The target is a looped-hinge helix DNA binding domain-containing protein of the AbrB family, from Bacillaceae.

Target sequence: MEQYKCKELNKSGIVILPKKWRDRFALKPGNLVDLEYDNSAIVIKKHMHETKNNSRVINEEGSVLLPMELRNLMGLTPQDEFCLYIDEDNERFIVKAN

Starting minibinder: NNFGISKKEIEKYIKEFEKAEKAGKKEKAYEVAQDFLIKGQKISIEDAKNMSYKDAAFEFKGYVKYWRQ

Predicted structure:
Amino acid sequence: MEQYKCKELNKSGIVILPKKWRDRFALKPGNLVDLEYDNSAIVIKKHMHETKNNSRVINEEGSVLLPMELRNLMGLTPQDEFCLYIDEDNERFIVKAN
Amino acid sequence: NNFGISKKEIEKYIKEFEKAEKAGKKEKAYEVAQDFLIKGQKISIEDAKNMSYKDAAFEFKGYVKYWRQ
Repeated sequence: MEQYKCKELNKSGIVILPKKWRDRFALKPGNLVDLEYDNSAIVIKKHMHETKNNSRVINEEGSVLLPMELRNLMGLTPQDEFCLYIDEDNERFIVKAN
Repeated sequence: NNFGISKKEIEKYIKEFEKAEKAGKKEKAYEVAQDFLIKGQKISIEDAKNMSYKDAAFEFKGYVKYWRQ
């Protein structure tokens, strides 16, 4: 698992998914991803089960809105720092508060 | 699949959105997409209001494509 980048959460609550890895994971704008809170992190992965998790659509710029529920669980608000990790072996993105 | 609204209501959102887009009524299409995202996808009102029309419409269309599978 590799740390990609840390940045401040903007007011829109989005996270940019780096094109290199979303291409490898076969994730394109318009696709659904599942988001879940696990072990103090938000896990983002390809949608596999329609109804069990928070789901969001990857926007045209390759960004995903972090559900308000999950941001609240993590204590993450605009201007707080988060780090994005790439879990290449499991084809998923991990978001942790810094 | 649990959108928090019925399949019948989802179909209504689809018809209203497509009708408004075809008619060039951008503001109406925006309102339809935002309402769906809030009620059907449980996006907070604040987050929905911060979305541009482009993003709201794109996300709505993504759900429609998924729902029709």

All structures and changes in binding described here are computed predictions, with none measured in the lab.

Trial 1 makes S44L+E59W in the starting design, which is the initial reference. The binder's loop residue S44 rests on target M68, and its E59, in helix 4, lies against target V57. The bottom line is much poorer predicted binding. The variant has no reliable pose, so its contacts are unknown. Both substitutions add bulk where the chains already meet, making crowding a possible cause.

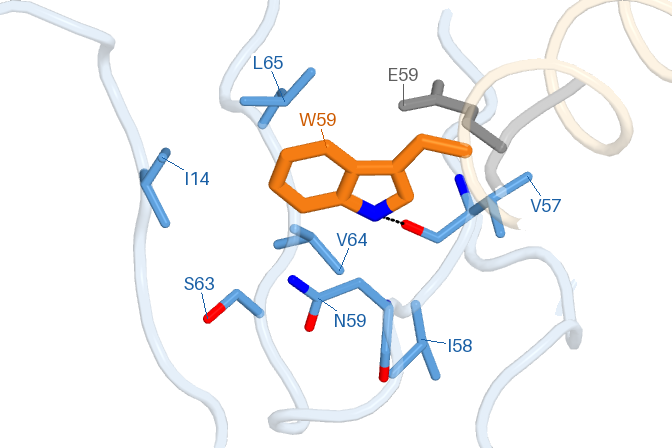
E59W near target V57, I58 and N59, with the old side chain gray, the new one orange and target residues blue. Here and below, any dashes link polar atoms that lie close in one sampled model; the text follows the consensus of the predictions, so the two can differ.

Trial 2 is D47L+Y66N. Binder D47, in helix 3, touches target L65 and forms a salt bridge with target R71, while binder Y66, in helix 4, contacts target L32 and H47. Relative to the reference, predicted binding deteriorates sharply, and the binder cannot be placed with confidence. Leucine cannot pair with arginine and asparagine offers little nonpolar surface, so either substitution could be responsible.

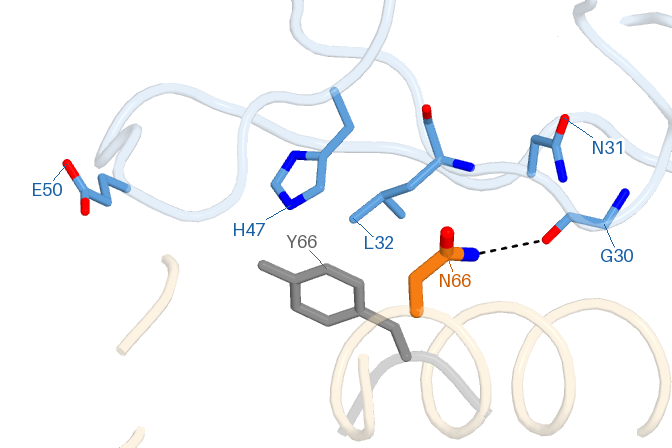
Y66N near target L32 and H47.

Trial 3, D47V+K54Y, replaces the binder's aspartate opposite target R71 and its helix 4 lysine, which lies against target E60 and pairs with E61. The variant is predicted to have far lower affinity. No dependable complex emerges. Two salt bridges become impossible at once, which plausibly removes much of the electrostatic match between the chains.

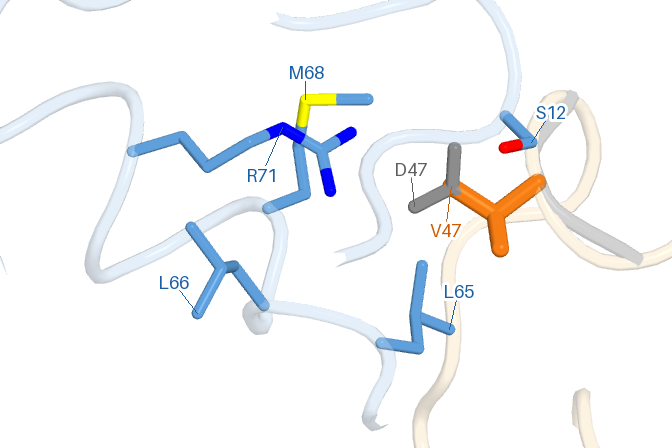
D47V near target L65 and R71, with the variant laid onto the reference pose.

Trial 4 combines N2M+D47G. Binder N2 is a loop residue with no lasting target contact, whereas D47 meets target L65 and R71. The change hurts predicted binding badly and leaves the pose uncertain. D47G is the likelier cause, since glycine gives up the side chain entirely and also tends to destabilize a helix.

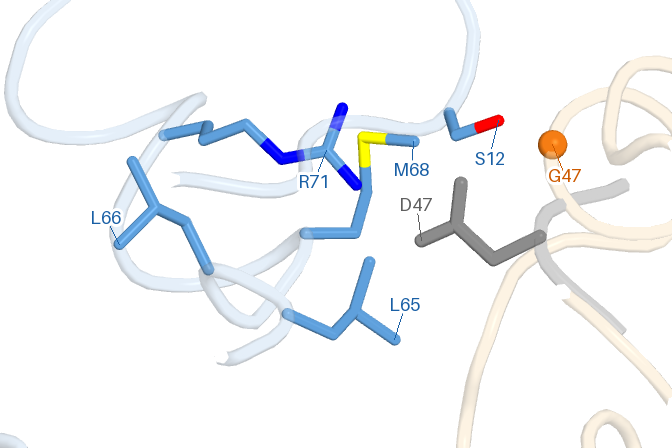
D47G near target L65, M68 and R71.

Trial 5 tests E46I+N50T in binder helix 3, where E46 only grazes target M68 and N50 only grazes target K11. The result is poorer predicted binding, without a trustworthy pose. Such marginal contacts do little to explain the loss. Both new residues are beta-branched, and may sit less comfortably in a helix.

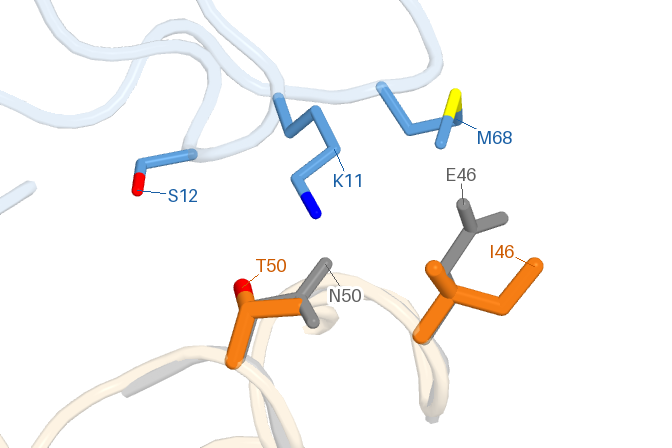
E46I and N50T near target K11, S12 and M68.

Trial 6 is D47Y+F58M. Besides the binder's partner for target R71, it replaces F58 in helix 4, whose ring spreads across target P29, G30, V57, N59 and E60. Modelled binding falls steeply from the reference, and no placement is convincing. Flexible methionine may cover this patch less well than a flat ring, but the missing charge at binder position 47 could be enough by itself.

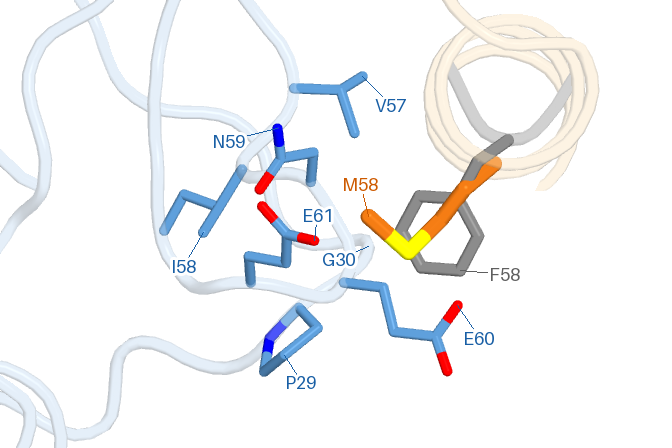
F58M near target P29, G30, V57, N59 and E60.

Trial 7 makes I43H+G62K. The binder's loop residue I43 sits against target R56 and L65, and its G62, in helix 4, just brushes target G30 and V57. This variant is expected to bind far more weakly, and its pose is unresolved. Histidine may be too polar for target L65, or lysine may need room that glycine leaves free.

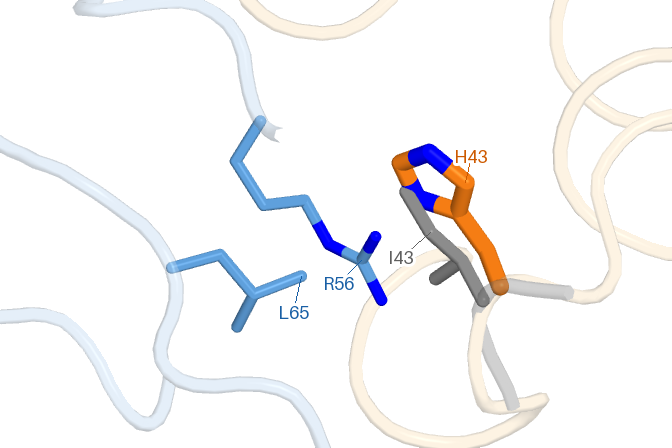
I43H near target R56 and L65, with the variant laid onto the reference pose.

Trial 8, I43E+E59D, alters the binder's contacts with target R56 and L65 at the first position and with target V57 at the second. The change is very damaging to predicted binding, and no reliable complex forms. Glutamate might seem a good partner for target R56, but it also brings a charge toward nonpolar L65. The shorter aspartate may reach target V57 poorly as well.

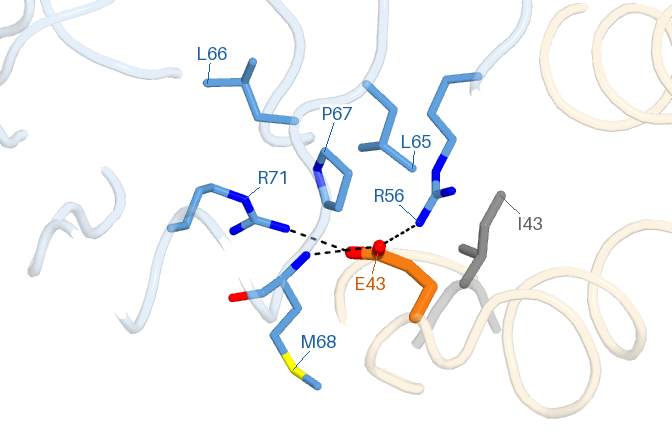
I43E near target R56 and L65.

Trial 9 pairs D47Y+Y63E. Binder D47 supplies the salt bridge to target R71. Binder Y63, in helix 4, lies on target L32 and V57 and hydrogen-bonds to the backbone of target S55. The outcome is much weaker predicted binding, again with no credible pose. Glutamate probably suits the nonpolar patch poorly, though every variant so far that lacks binder D47 suffers similarly, so the contribution of Y63E is unclear.

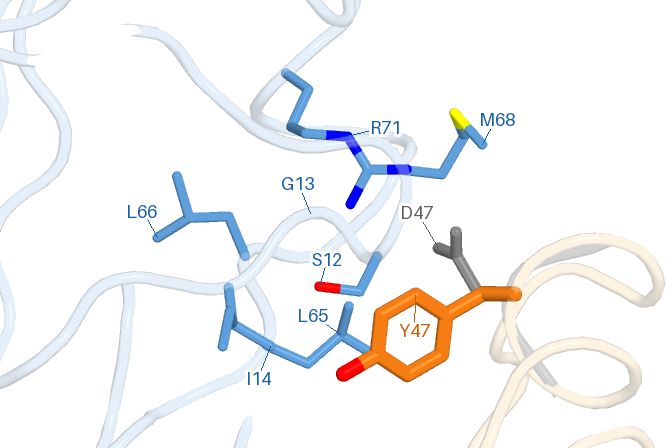
D47Y near target L65, M68 and R71, with the variant laid onto the reference pose.

Trial 10 makes I43Y+S44A in the binder loop that meets target R56 and L65 through I43, and target M68 through S44. Against the reference, predicted binding improves greatly, and this variant becomes the new reference. Y43 and A44 keep the same partners. Binder D47 gains contact with target M68 and a hydrogen bond to its backbone, and binder E59 gains a hydrogen bond to the target V57 backbone. Binder K54 stops packing against target E60, though it pairs with that residue's charge. Tyrosine likely offers a broad face to both arginine and leucine, while alanine gives methionine a small nonpolar neighbor. Neither can be credited separately.

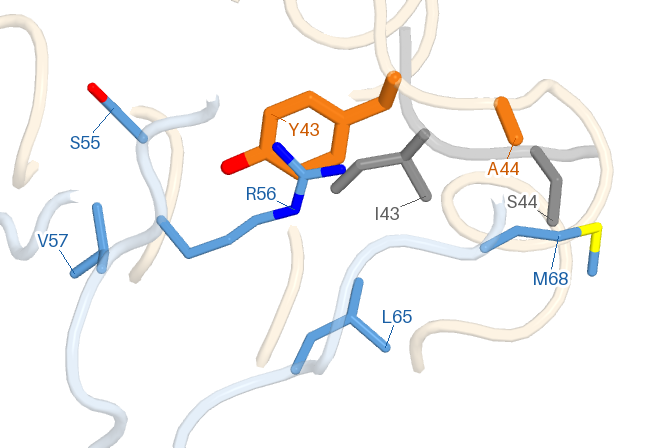
I43Y and S44A near target R56, L65 and M68.

Trial 11 adds K54M+E59F to the new reference, where binder K54 forms salt bridges with target E60 and E61, and binder E59 both touches target V57 and bonds to its backbone. The variant has lower predicted affinity and is dropped. M54 makes no persistent contact. F59 lies on target V57 and N59 without the hydrogen bond, and binder D47 loses touch with target M68. The added nonpolar contact apparently does not repay the lost polar interactions.

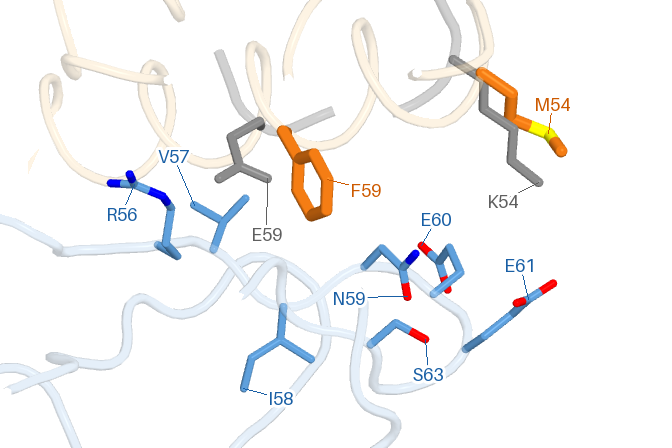
K54M and E59F near target V57, N59, E60 and E61.

Trial 12 is F3S+Y43E. In the reference, the binder's loop residue F3 contacts target L32, and its Y43 covers target R56 and L65. The change strongly impairs predicted binding, leaving no dependable pose. Two aromatic contacts are removed together. As in trial 8, glutamate at binder position 43 accompanies a large loss, which suggests that this site needs packing surface more than a countercharge.

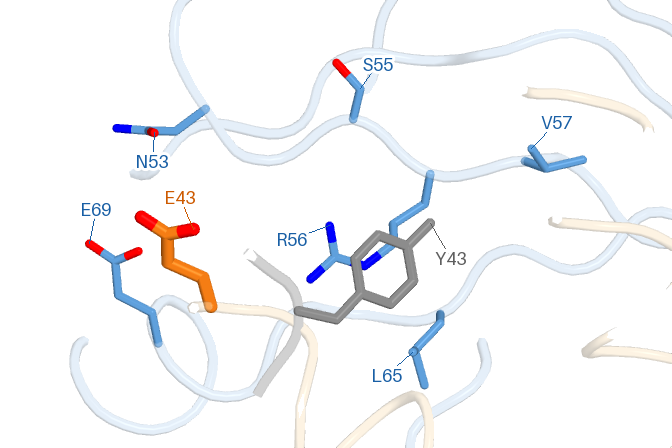
Y43E near target R56 and L65.

Trial 13 makes Q41A+Y66H. Binder Q41, in helix 2, has no regular target contact, while binder Y66 touches target L32 and H47 and hydrogen-bonds to the latter. The net result is better predicted binding, and both substitutions are carried into the reference. A41 lightly brushes target R56, and H66 keeps only target L32. Binder D47 loses its contacts with target M68, and binder F58 its contact with target V57. The contacts do not explain the gain, though alanine may help by stabilizing its helix.

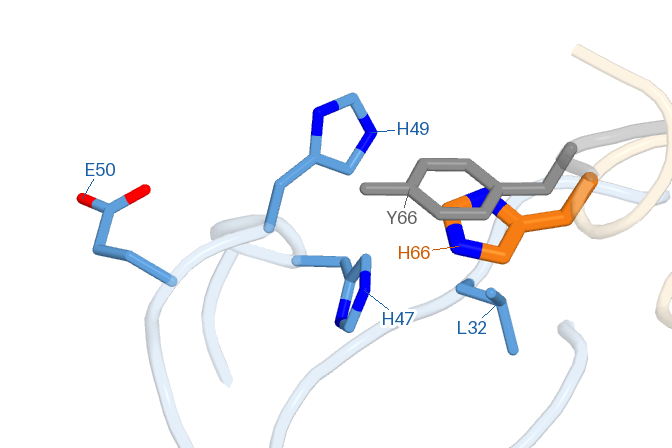
Y66H near target L32 and H47.

Trial 14 tests Y43W+D55H. Binder Y43 lies against target R56 and L65, and binder D55, in helix 4, sits near the like-charged target E61. Predicted binding drops far below that of the reference, and the pose shifts. W43 keeps target R56 and bonds to the target S55 backbone but leaves L65, while H55 has no stable partner. Binder D47 picks up a salt bridge to target R56 and regains target M68. However, binder A44 comes off M68, and binder K54 loses both salt bridges. The larger ring may displace the binder, outweighing any relief of charge repulsion.

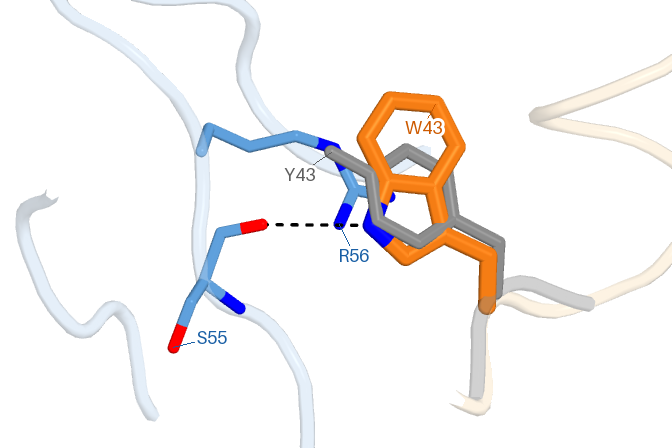
Y43W near target S55 and R56, with the old binder laid onto the new pose.

Trial 15, K49E+W67F, changes binder residues in helices 3 and 4, neither in sustained contact with the target. The variant is predicted to bind more weakly and is not kept. The new residues make no lasting contacts either, so the interface offers no explanation. An effect on the binder's own packing or overall charge is possible.

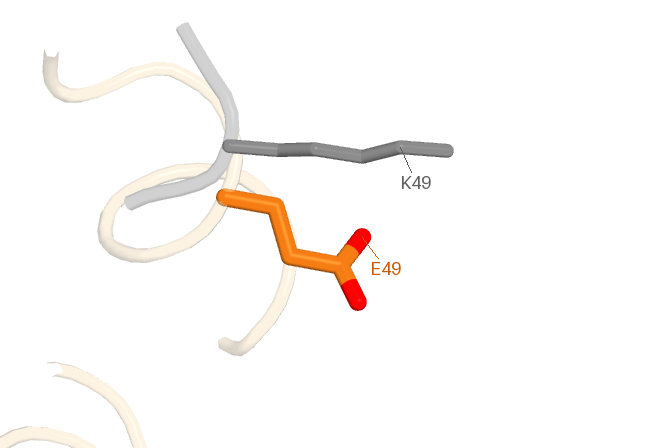
K49E, with no target residue close enough to be drawn.

Trial 16 makes G4L+Y30K, in the binder's N-terminal loop and helix 2, where neither residue consistently touches the target. The change hurts predicted binding, so the reference stands. L4 and K30 also lack steady contacts, although binder N2 gains a hydrogen bond to target S55. The cause may lie within the binder, perhaps in the loss of a flexible glycine or of aromatic packing.

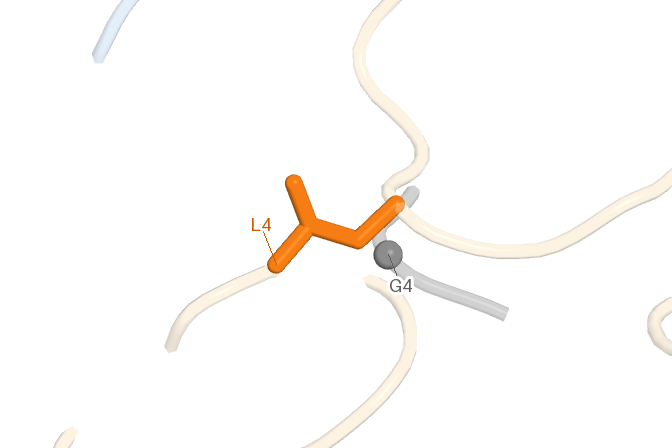
G4L, with no target residue close enough to be drawn.

Trial 17 is Y63R+H66R. Both binder residues contact target L32, and Y63 also lies on target V57 and bonds to the target S55 backbone. The bottom line is poorer predicted binding. R66 still touches target L32. R63 keeps the backbone bond and adds another to target S55, but loses the packing on L32 and V57 and brings a positive charge near target R56. Binder D47 regains target M68, and binder K54 again rests on target E60. The lost aromatic packing and new repulsion probably outweigh these gains.

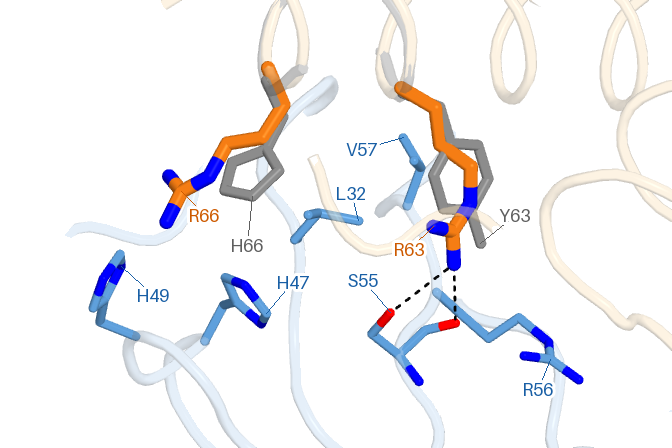
Y63R and H66R near target L32, S55, R56 and V57.

The best design overall is the trial 13 variant, which carries Q41A+I43Y+S44A+Y66H. It has a confidently modelled interface and is predicted to bind far better than the starting design.

Final sequence: NNFGISKKEIEKYIKEFEKAEKAGKKEKAYEVAQDFLIKGAKYAIEDAKNMSYKDAAFEFKGYVKHWRQ

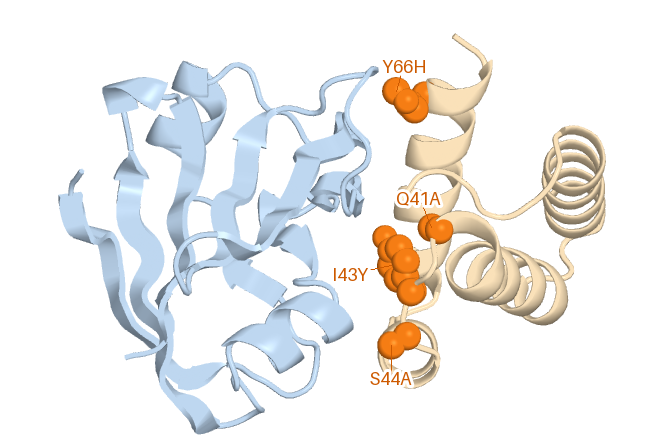
The final complex, with the target pale blue, the binder pale orange and side chains that differ from the start as orange spheres.

The predictions favor a binder that covers the target's nonpolar patches and matches the charges beside them. Because substitutions come in pairs, each preference is an inference. At binder position 43, tyrosine fits against target R56 and L65, whereas variants with histidine, glutamate or tryptophan fare badly. Position 44 does best with a small alanine beside target M68. Binder helix 4 supplies F58 for the surface around target P29 and G30, E59 for target V57, and Y63 for target L32, V57 and the S55 backbone. Histidine at binder position 66 is enough to keep contact with target L32.

The favored charges are aspartate at binder position 47, facing target R71, and lysine at 54, facing target E60 and E61. Every variant that replaces either loses predicted affinity. The predictions also argue against charged residues at binder positions 43 and 63 and bulky aromatics at 59, and against assuming that residues away from the interface are free to change. Extra hydrogen bonds alone are a poor guide, as several designs gain them while their modelled binding weakens.